Engineer: The target is bacterial holo-[acyl-carrier-protein] synthase.

Target sequence: MILGVGLDLIEVSRVESAIRKQGAPFLERIGRPAEHKAAPAKSAASARRAEYWAARFAAKEAFAKALGTGIGATVPFRSVGVVKSASGKPELEYSLELKRVLKRRGVTKAHLSLTHTAQYAAAMVVLEGKGTRGK

Starting minibinder: NEEIEELIRLFLAYMQESERFAERAEKEGDPDLKREYEEKARSFMRKLAEVLKRLREAGFKDSSQ

In silico complex, binder last:
């Protein structure tokens, strides 16, 4: 059964501005190790870096909305990230703590759709599962 | 709610179209066709913004499914 749906759309320029104003500490609060490893180099054009990170922002926000919490104590930004599968498709990865939350809520599958242009990033997350255990 | 479900389907469809045209643009060697595909991808992204606005106005709560 579908347990939740989350959508997010973010302007790439907002992410570019945040990176410019706050620098590396901003991205360190947000990105998981695998996301930093896959990111464009710091020497890459700021627009290319912003496109990459805007997509990650949108995915994390969409996931947290699908879970019903939003980004916060239950789903910090660094608890969920985007990785590529063997086929190259974007997929979600989770911290150990978040995996326990998902199991308790009966979530067995998360579907991620992700796209972006120079101007926008959009994400949709659908959570599937049994939807049984509270708390 | 049928309106919200239709808007969610529309959001997904526009995402898929945007991705499809962006992928075509990446692979296209003809500069004019490449530019045309890039423009189409951007057009679908703008439509996503409109759909999201309509979802919020219709009372969509992300966890209320």
């Amino acid at each position: 059964m579908i347990l939740g749906v989350g959508l997010d759309l973010i302007e790439v320029s907002r992410v570019e501005s945040a990176i410019r104003k706050q620098g590396a500490p901003f991205l360190e609060r947000i990105g998981r190790p695998a996301e930093h490893k896959a990111a464009p180099a710091k020497s890459a054009a700021s627009a290319r870096r912003a496109e990459y990170w805007a997509a990650r922002f949108a995915a994390k926000e969409a996931f947290a909305k699908a879970l019903g919490t939003g980004i916060g104590a239950t789903v910090p930004f660094r608890s969920v990230g985007v990785v590529k599968s063997a086929s190259g498709k974007p997929e979600l990865e989770y911290s150990l703590e978040l995996k326990r939350v998902l199991k308790r809520r009966g979530v067995t599958k998360a579907h991620l759709s992700l796209t972006h242009t120079a101007q926008y990033a959009a994400a949709m997350v659908v959570l599937e599962g049994k939807g049984t255990r509270g708390k | 709610n049928e309106e919200i479900e239709e808007l969610i389907r529309l959001f997904l469809a526009y995402m898929q179209e945007s991705e499809r045209f962006a992928e075509r643009a990446e692979k296209e060697g003809d500069p004019d066709l490449k530019r045309e595909y890039e423009e189409k991808a951007r057009s679908f992204m703008r439509k996503l913004a409109e759909v999201l606005k309509r979802l919020r106005e219709a009372g969509f709560k992300d966890s209320s499914q």

Analyst: Every structure and binding outcome here is predicted from a modeled interface, not measured.

Engineer: What happens with Glu19 to Pro, in the binder's first helix?

Analyst: The change is predicted to be deleterious. Glu19 only grazes the target's Leu114 and Thr115, yet with proline the binder cannot be placed reliably. Proline lacks the backbone amide hydrogen that a helix uses, so it probably disturbs the helix itself. The starting design remains our template, the best design so far.

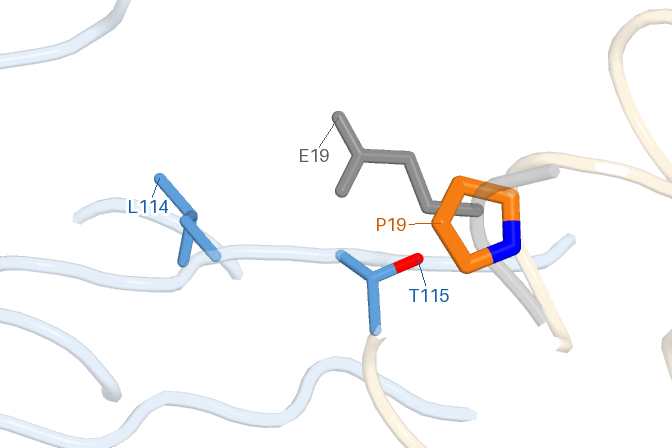
Binder Glu19 to Pro, with the old side chain in gray, the new one in orange, and target Leu114 and Thr115 in blue. Throughout, dashed lines are the polar contacts of just the one model drawn; the text counts only contacts that most of the models share.

Engineer: And Met45 to Leu, in the second helix?

Analyst: Predicted binding is weaker. Met45 rests against the target's Thr117, Tyr120 and Ala121, while the variant's position is uncertain. Leucine is also hydrophobic, but its shorter, branched side chain may not follow this surface as flexible methionine can.

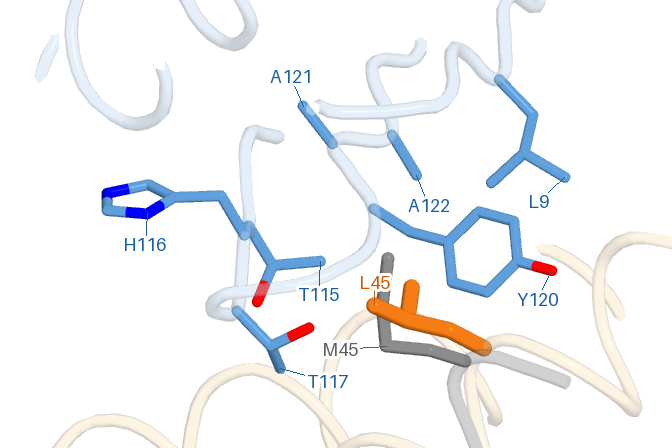
Binder Met45 to Leu, with target residues including Thr117, Tyr120 and Ala121.

Engineer: How does Leu55 to Phe fare, farther along that helix?

Analyst: It comes out behind in the prediction. Leu55 just brushes the target's Leu7, and the variant has no dependable docking arrangement. The larger ring may crowd its surroundings, though the contacts leave the cause open.

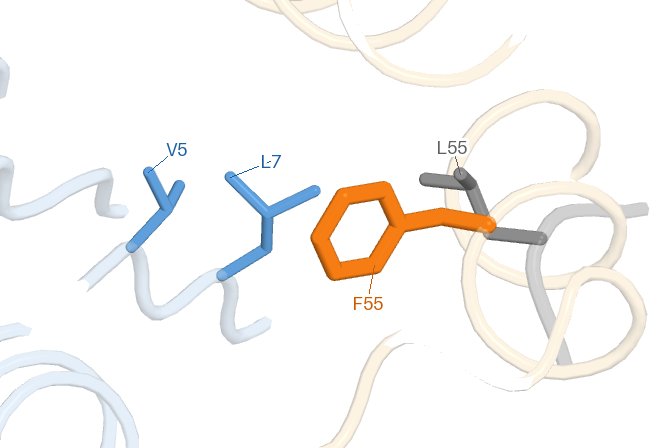
Binder Leu55 to Phe, beside target Val5 and Leu7.

Engineer: What about Leu12 to Asn, in the first helix?

Analyst: That is predicted to be deleterious. Leu12 lies against Met124 on a target strand, and with asparagine no clear binding mode emerges. A small polar amide is probably a poor partner for that oily side chain.

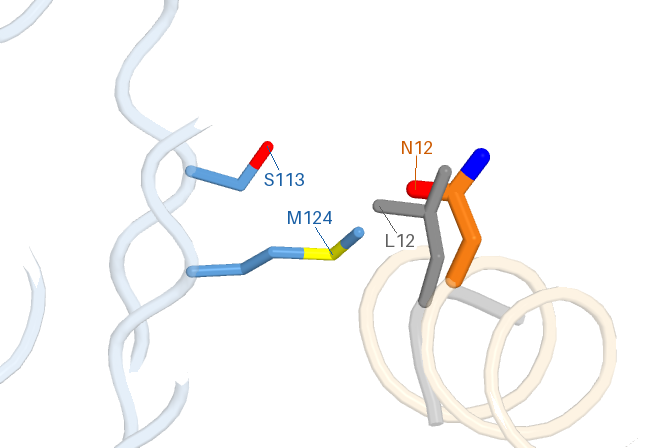
Binder Leu12 to Asn, overlaid on the template's pose, with target Ser113 and Met124.

Engineer: What does Glu5 to Val do, near the binder's N-terminus?

Analyst: Predicted binding is stronger, and this variant becomes the template. Neither side chain touches the target consistently, but contacts appear elsewhere. Binder Glu19 hydrogen-bonds to target Thr115, binder Met45 reaches the same threonine, and binder Leu48 meets target Leu9. The helices may settle differently, although the contacts do not show how valine would cause that.

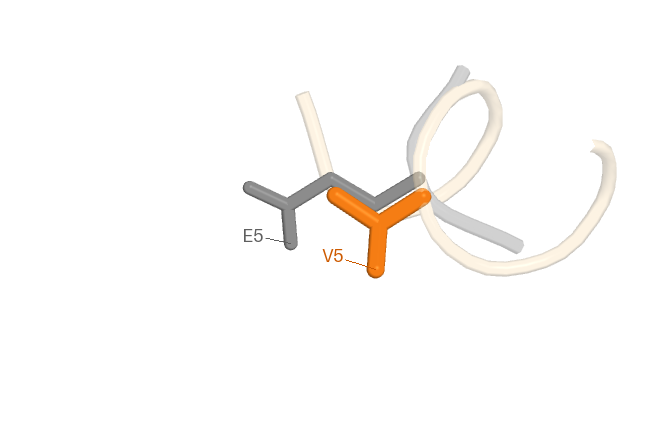
Binder Glu5 to Val, with no target residue near enough to draw.

Engineer: With Val5 in place, how about Glu19 to Lys?

Analyst: The variant falls behind in the prediction. The template's Glu19 now touches and hydrogen-bonds to target Thr115, whereas lysine leaves the binder's placement in doubt. Lysine reverses the charge and cannot accept a hydrogen bond, either of which could matter.

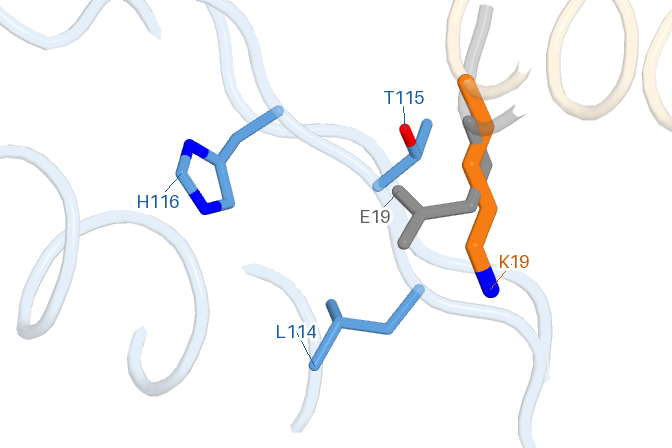
Binder Glu19 to Lys, near target Leu114, Thr115 and His116.

Engineer: And Glu19 to Phe?

Analyst: Predicted binding is far weaker, and no trustworthy pose emerges. Phenylalanine cannot reproduce glutamate's hydrogen bond to target Thr115, and its rigid, nonpolar ring may be too bulky for this polar spot.

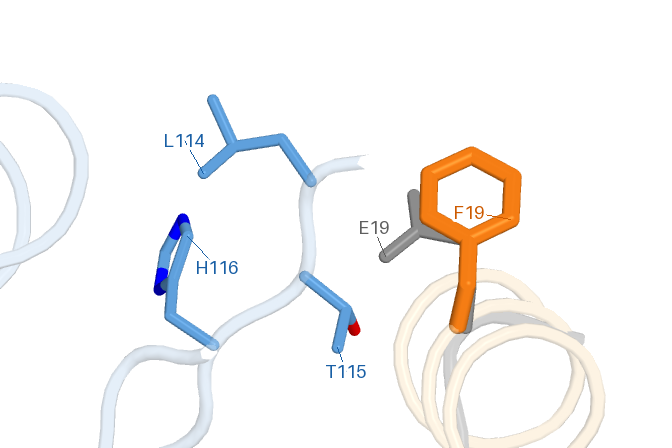
Binder Glu19 to Phe, near target Leu114, Thr115 and His116.

Engineer: What comes of Met15 to Ala, one helical turn earlier?

Analyst: It is predicted to be strongly deleterious. Met15 spans two target strands, touching Ser113, Leu114 and Thr115 on one and Ala122 and Ala123 on the other. The alanine variant cannot be positioned with confidence, presumably because a lone methyl group leaves most of that patch uncovered.

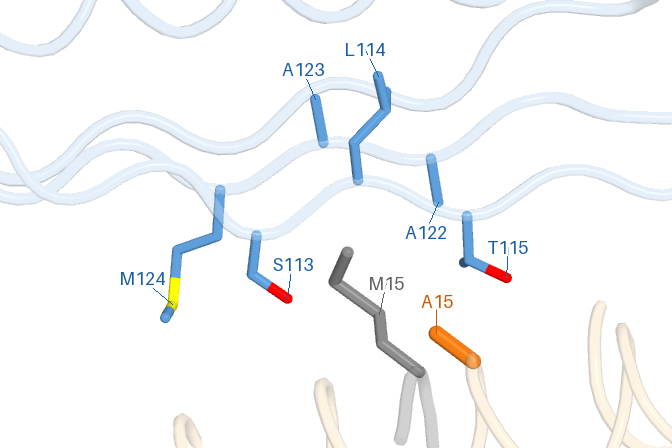
Binder Met15 to Ala, with target Ser113 through Thr115 and Ala122 through Met124.

Engineer: How does Leu48 to Ile do, in the second helix?

Analyst: It is predicted to be neutral, so the template keeps leucine. Leu48 contacts target Leu9, while isoleucine contacts target Ala122 instead. A hydrogen bond involving backbone also appears between binder Glu19 and target Thr115. This looks like an even trade between hydrophobic side chains of equal size.

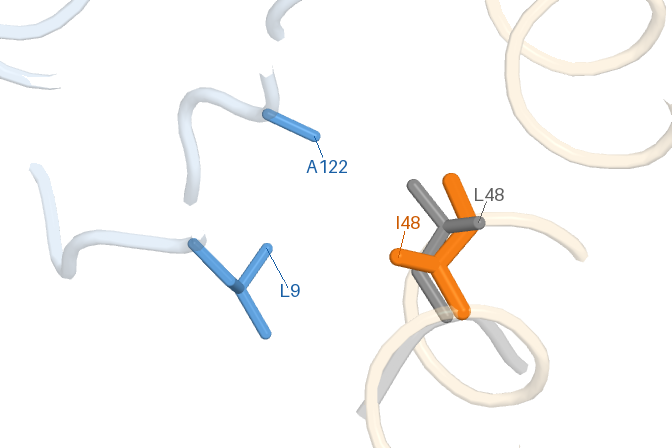
Binder Leu48 to Ile, with target Leu9 and Ala122.

Engineer: What about Asp62 to Gly, in the binder's C-terminal loop?

Analyst: It comes out ahead in the prediction, and Gly62 joins Val5 in the template. Aspartate leans on the target's Lys65 and forms a salt bridge with it. Glycine gives that up for a backbone-to-backbone hydrogen bond with target Leu7, while binder Phe60 gains contact with target Val5. Glycine's flexibility may let the loop lie closer along that strand, apparently outweighing the lost charge pair.

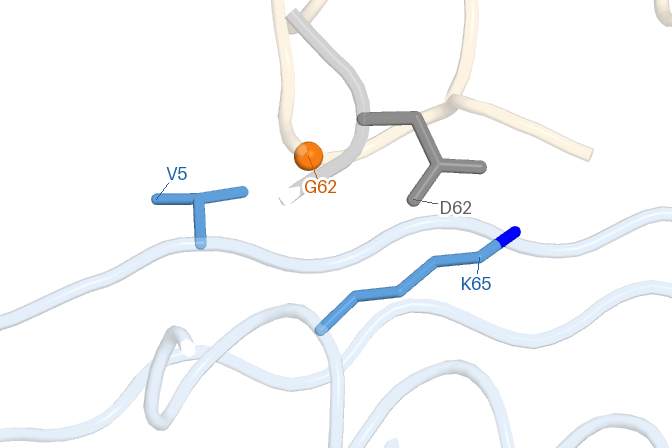
Binder Asp62 to Gly, with target Val5 and Lys65.

Engineer: Back in the first helix, what does Glu19 to Asp do?

Analyst: Predicted binding is about the same, and Glu19 stays. Aspartate keeps both the contact and the hydrogen bond with target Thr115. In this template, the carboxylate seems to matter more than the length of the chain carrying it.

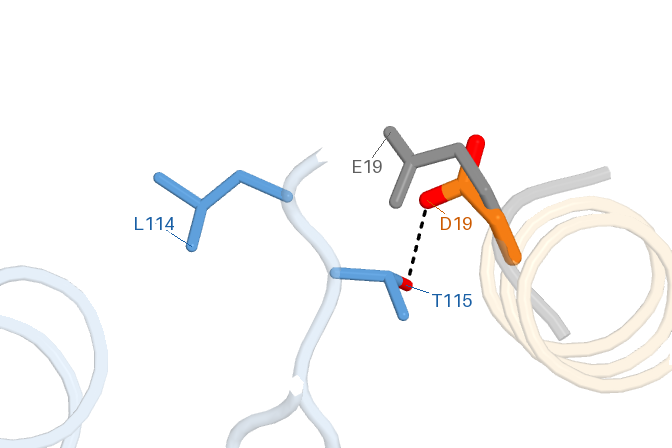
Binder Glu19 to Asp, beside target Leu114 and Thr115.

Engineer: And Phe11 to Tyr, in the same helix?

Analyst: That comes out far behind in the prediction. Both rings sit against target Leu7, and tyrosine adds hydrogen bonds to the backbone of target Asp8 and Ala123. Those bonds may not repay the cost of stripping water from the hydroxyl and fitting it into a tight space. Extra hydrogen bonds do not automatically improve an interface.

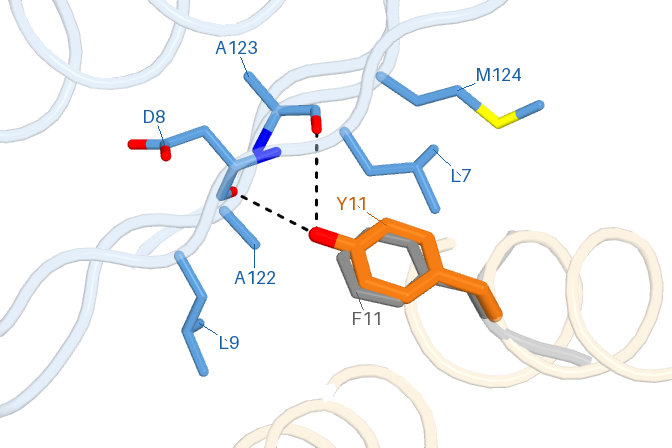
Binder Phe11 to Tyr, with target residues including Leu7, Asp8 and Ala123.

Engineer: How about Ile8 to Leu, a turn earlier?

Analyst: The change is predicted to be neutral and is not carried forward. Ile8 covers the target's Val5 and Met124. Leucine keeps both and also reaches target Leu7, with no evident benefit, so either aliphatic shape appears to serve.

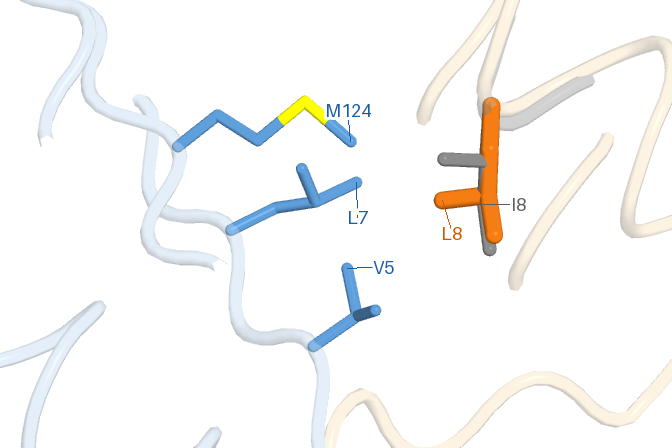
Binder Ile8 to Leu, with target Val5, Leu7 and Met124.

Engineer: What happens with Arg42 to Glu, in the second helix?

Analyst: It is predicted to be strongly beneficial, and Glu42 enters the template. Arginine merely rests against target Gln119. Glutamate touches target Thr117 and Gln119, and hydrogen-bonds to Thr117 and to the backbone of Ala118 and Gln119. This target loop probably offers hydroxyl and amide donors that suit a carboxylate, whereas arginine is itself a donor. Elsewhere, binder Arg46 gains contact with target Tyr120, while binder Glu19 loses its contact and hydrogen bond with target Thr115.

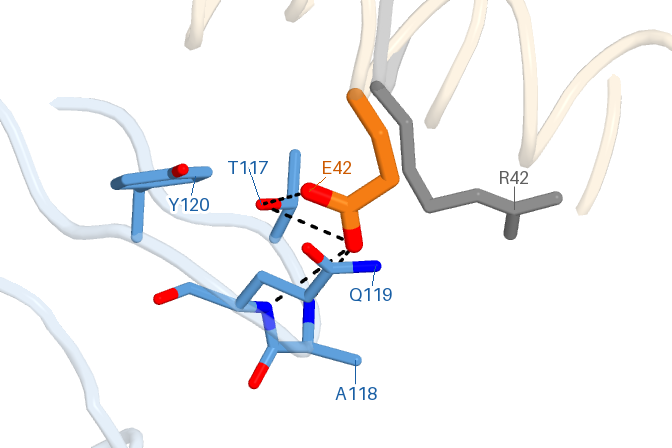
Binder Arg42 to Glu, with target Thr117, Ala118, Gln119 and Tyr120.

Engineer: On that template, how does Met15 to Asn fare?

Analyst: Predicted binding is much weaker. Methionine's broad coverage of the two strands gives way to a hydrogen bond with target Ser113. Binder Ala49 picks up target Leu9, but binder Leu48 loses it, and binder Ile8 loses target Val5. Asparagine seems too short and polar for the site, and the binder may shift in response.

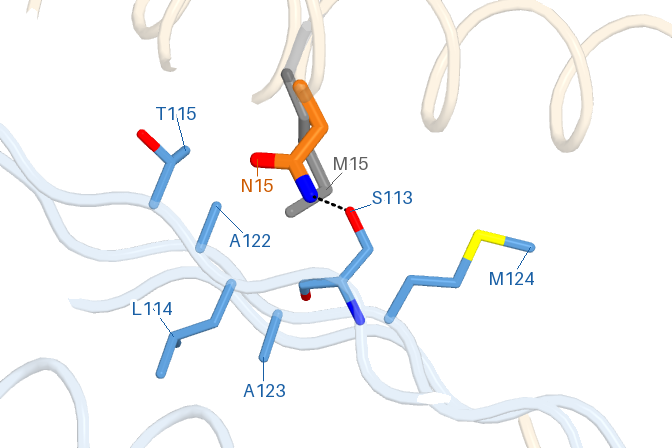
Binder Met15 to Asn, with target residues including Ser113, Thr115 and Ala122.

Engineer: What about Leu48 to Trp?

Analyst: It is predicted to be highly deleterious. Leu48 nestles against target Leu9, but the tryptophan variant finds no convincing fit. Since isoleucine is tolerated here, the likely problem is the size of the indole ring.

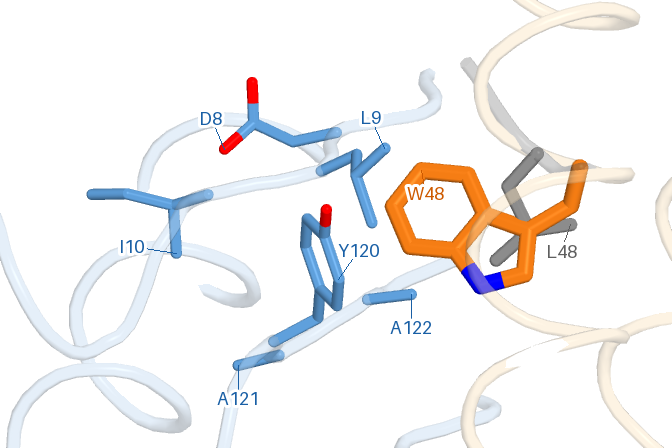
Binder Leu48 to Trp, overlaid on the template's pose, with target residues including Leu9 and Ala122.

Engineer: And Glu38 to Leu, earlier in the second helix?

Analyst: It comes out level in the prediction, so the template keeps Glu38. Neither residue makes lasting contact with the target. A hydrogen bond involving backbone appears far away, between binder Ser64 and target Lys65, without an apparent advantage.

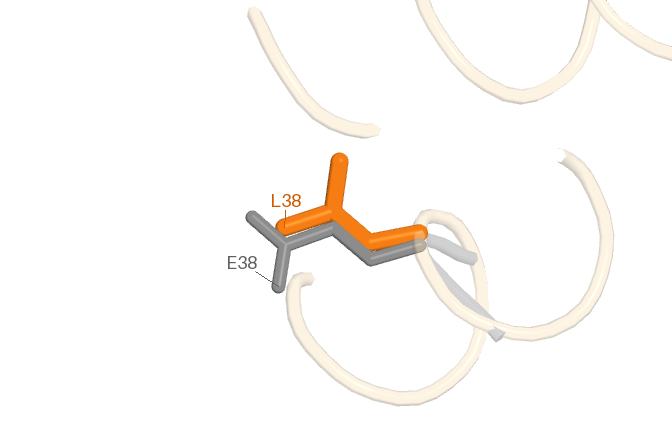
Binder Glu38 to Leu, with no target residue close enough to show.

Engineer: What does Leu52 to Asp do, in that same helix?

Analyst: Predicted binding is weaker. Leu52 sits against the target's Leu7 and Leu9, whereas aspartate holds no stable contact, and binder Met45 also loses touch with target Ala122. A short, charged side chain likely prefers water to this hydrophobic strand surface.

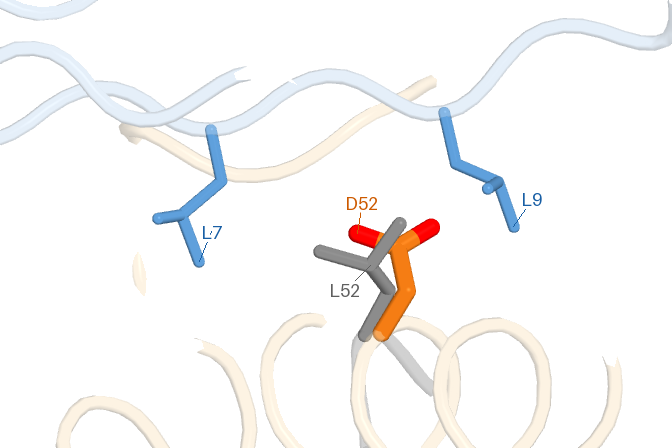
Binder Leu52 to Asp, beside target Leu7 and Leu9.

Engineer: How about Met15 to Gln?

Analyst: The variant lands far behind in the prediction. Glutamine touches and hydrogen-bonds to target Ser113 and Thr115, and also bonds to the backbone of target Ser113 and Ala122. However, methionine's packing against target Leu114, Ala122 and Ala123 is gone. Glutamine is similar in length, so together with the alanine and asparagine variants, this suggests the site needs both reach and nonpolar character.

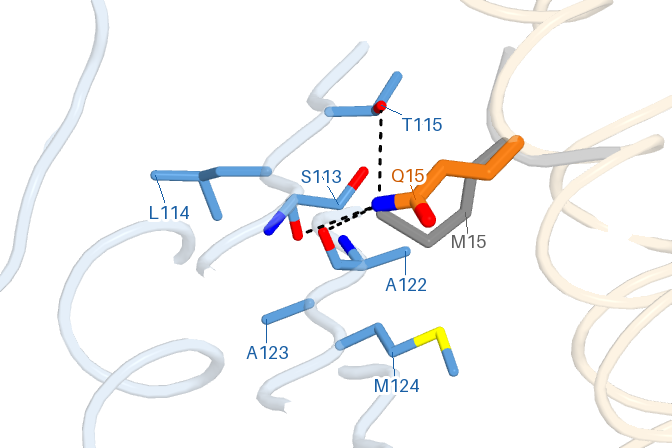
Binder Met15 to Gln, with target Ser113 through Thr115 and Ala122 through Met124.

Engineer: Which design is best overall?

Analyst: It is the template carrying Glu5 to Val, Asp62 to Gly and Arg42 to Glu. Its predicted binding is far stronger than the starting design's, and its interface is modeled with confidence.

Final sequence: NEEIVELIRLFLAYMQESERFAERAEKEGDPDLKREYEEKAESFMRKLAEVLKRLREAGFKGSSQ

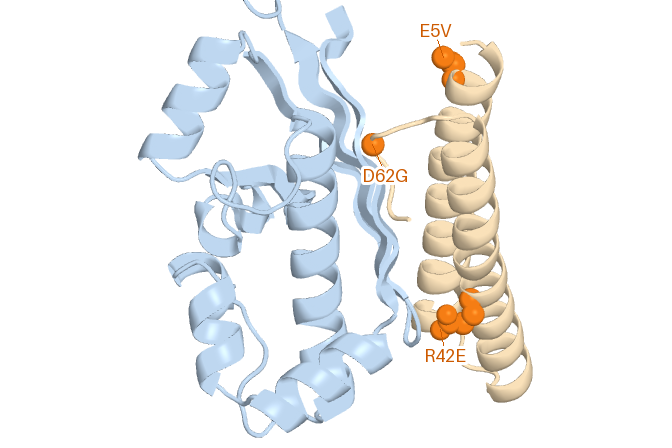
The whole final complex, with the target in pale blue, the binder in pale orange, and side chains that differ from the start as orange spheres.

Engineer: So what does this target want from a binder?

Analyst: The predictions favor well-fitted hydrophobic side chains across the target's strands. On the binder's first helix, Met15 bridges the strands around target Leu114 and Ala122, Phe11 meets target Leu7, and Ile8 and Leu12 cover target Met124. On the second, Met45 reaches from target Thr115 to Tyr120 and Ala122, while Leu48 and Leu52 cover target Leu9. Binder Phe60 adds contact with target Val5 and Leu7.

Around that core, they favor glutamate at binder position 42 to hydrogen-bond with the target loop from Thr117 to Gln119. They also favor valine at position 5, for unclear reasons, and glycine at 62, although its backbone bond is not among the final contacts. Position 19 does best with an acidic residue in the earlier templates, but its bond to target Thr115 disappears once Glu42 arrives.

Swaps between leucine and isoleucine are tolerated at binder positions 8 and 48. The predictions argue against polar replacements at 12, 15 and 52, a hydroxyl on Phe11, shorter side chains at 15 and 45, large rings at 48 and 55, and proline, lysine or phenylalanine at 19. New side-chain hydrogen bonds are predicted to pay off at the target's loop, while the core positions over its strands do better staying nonpolar.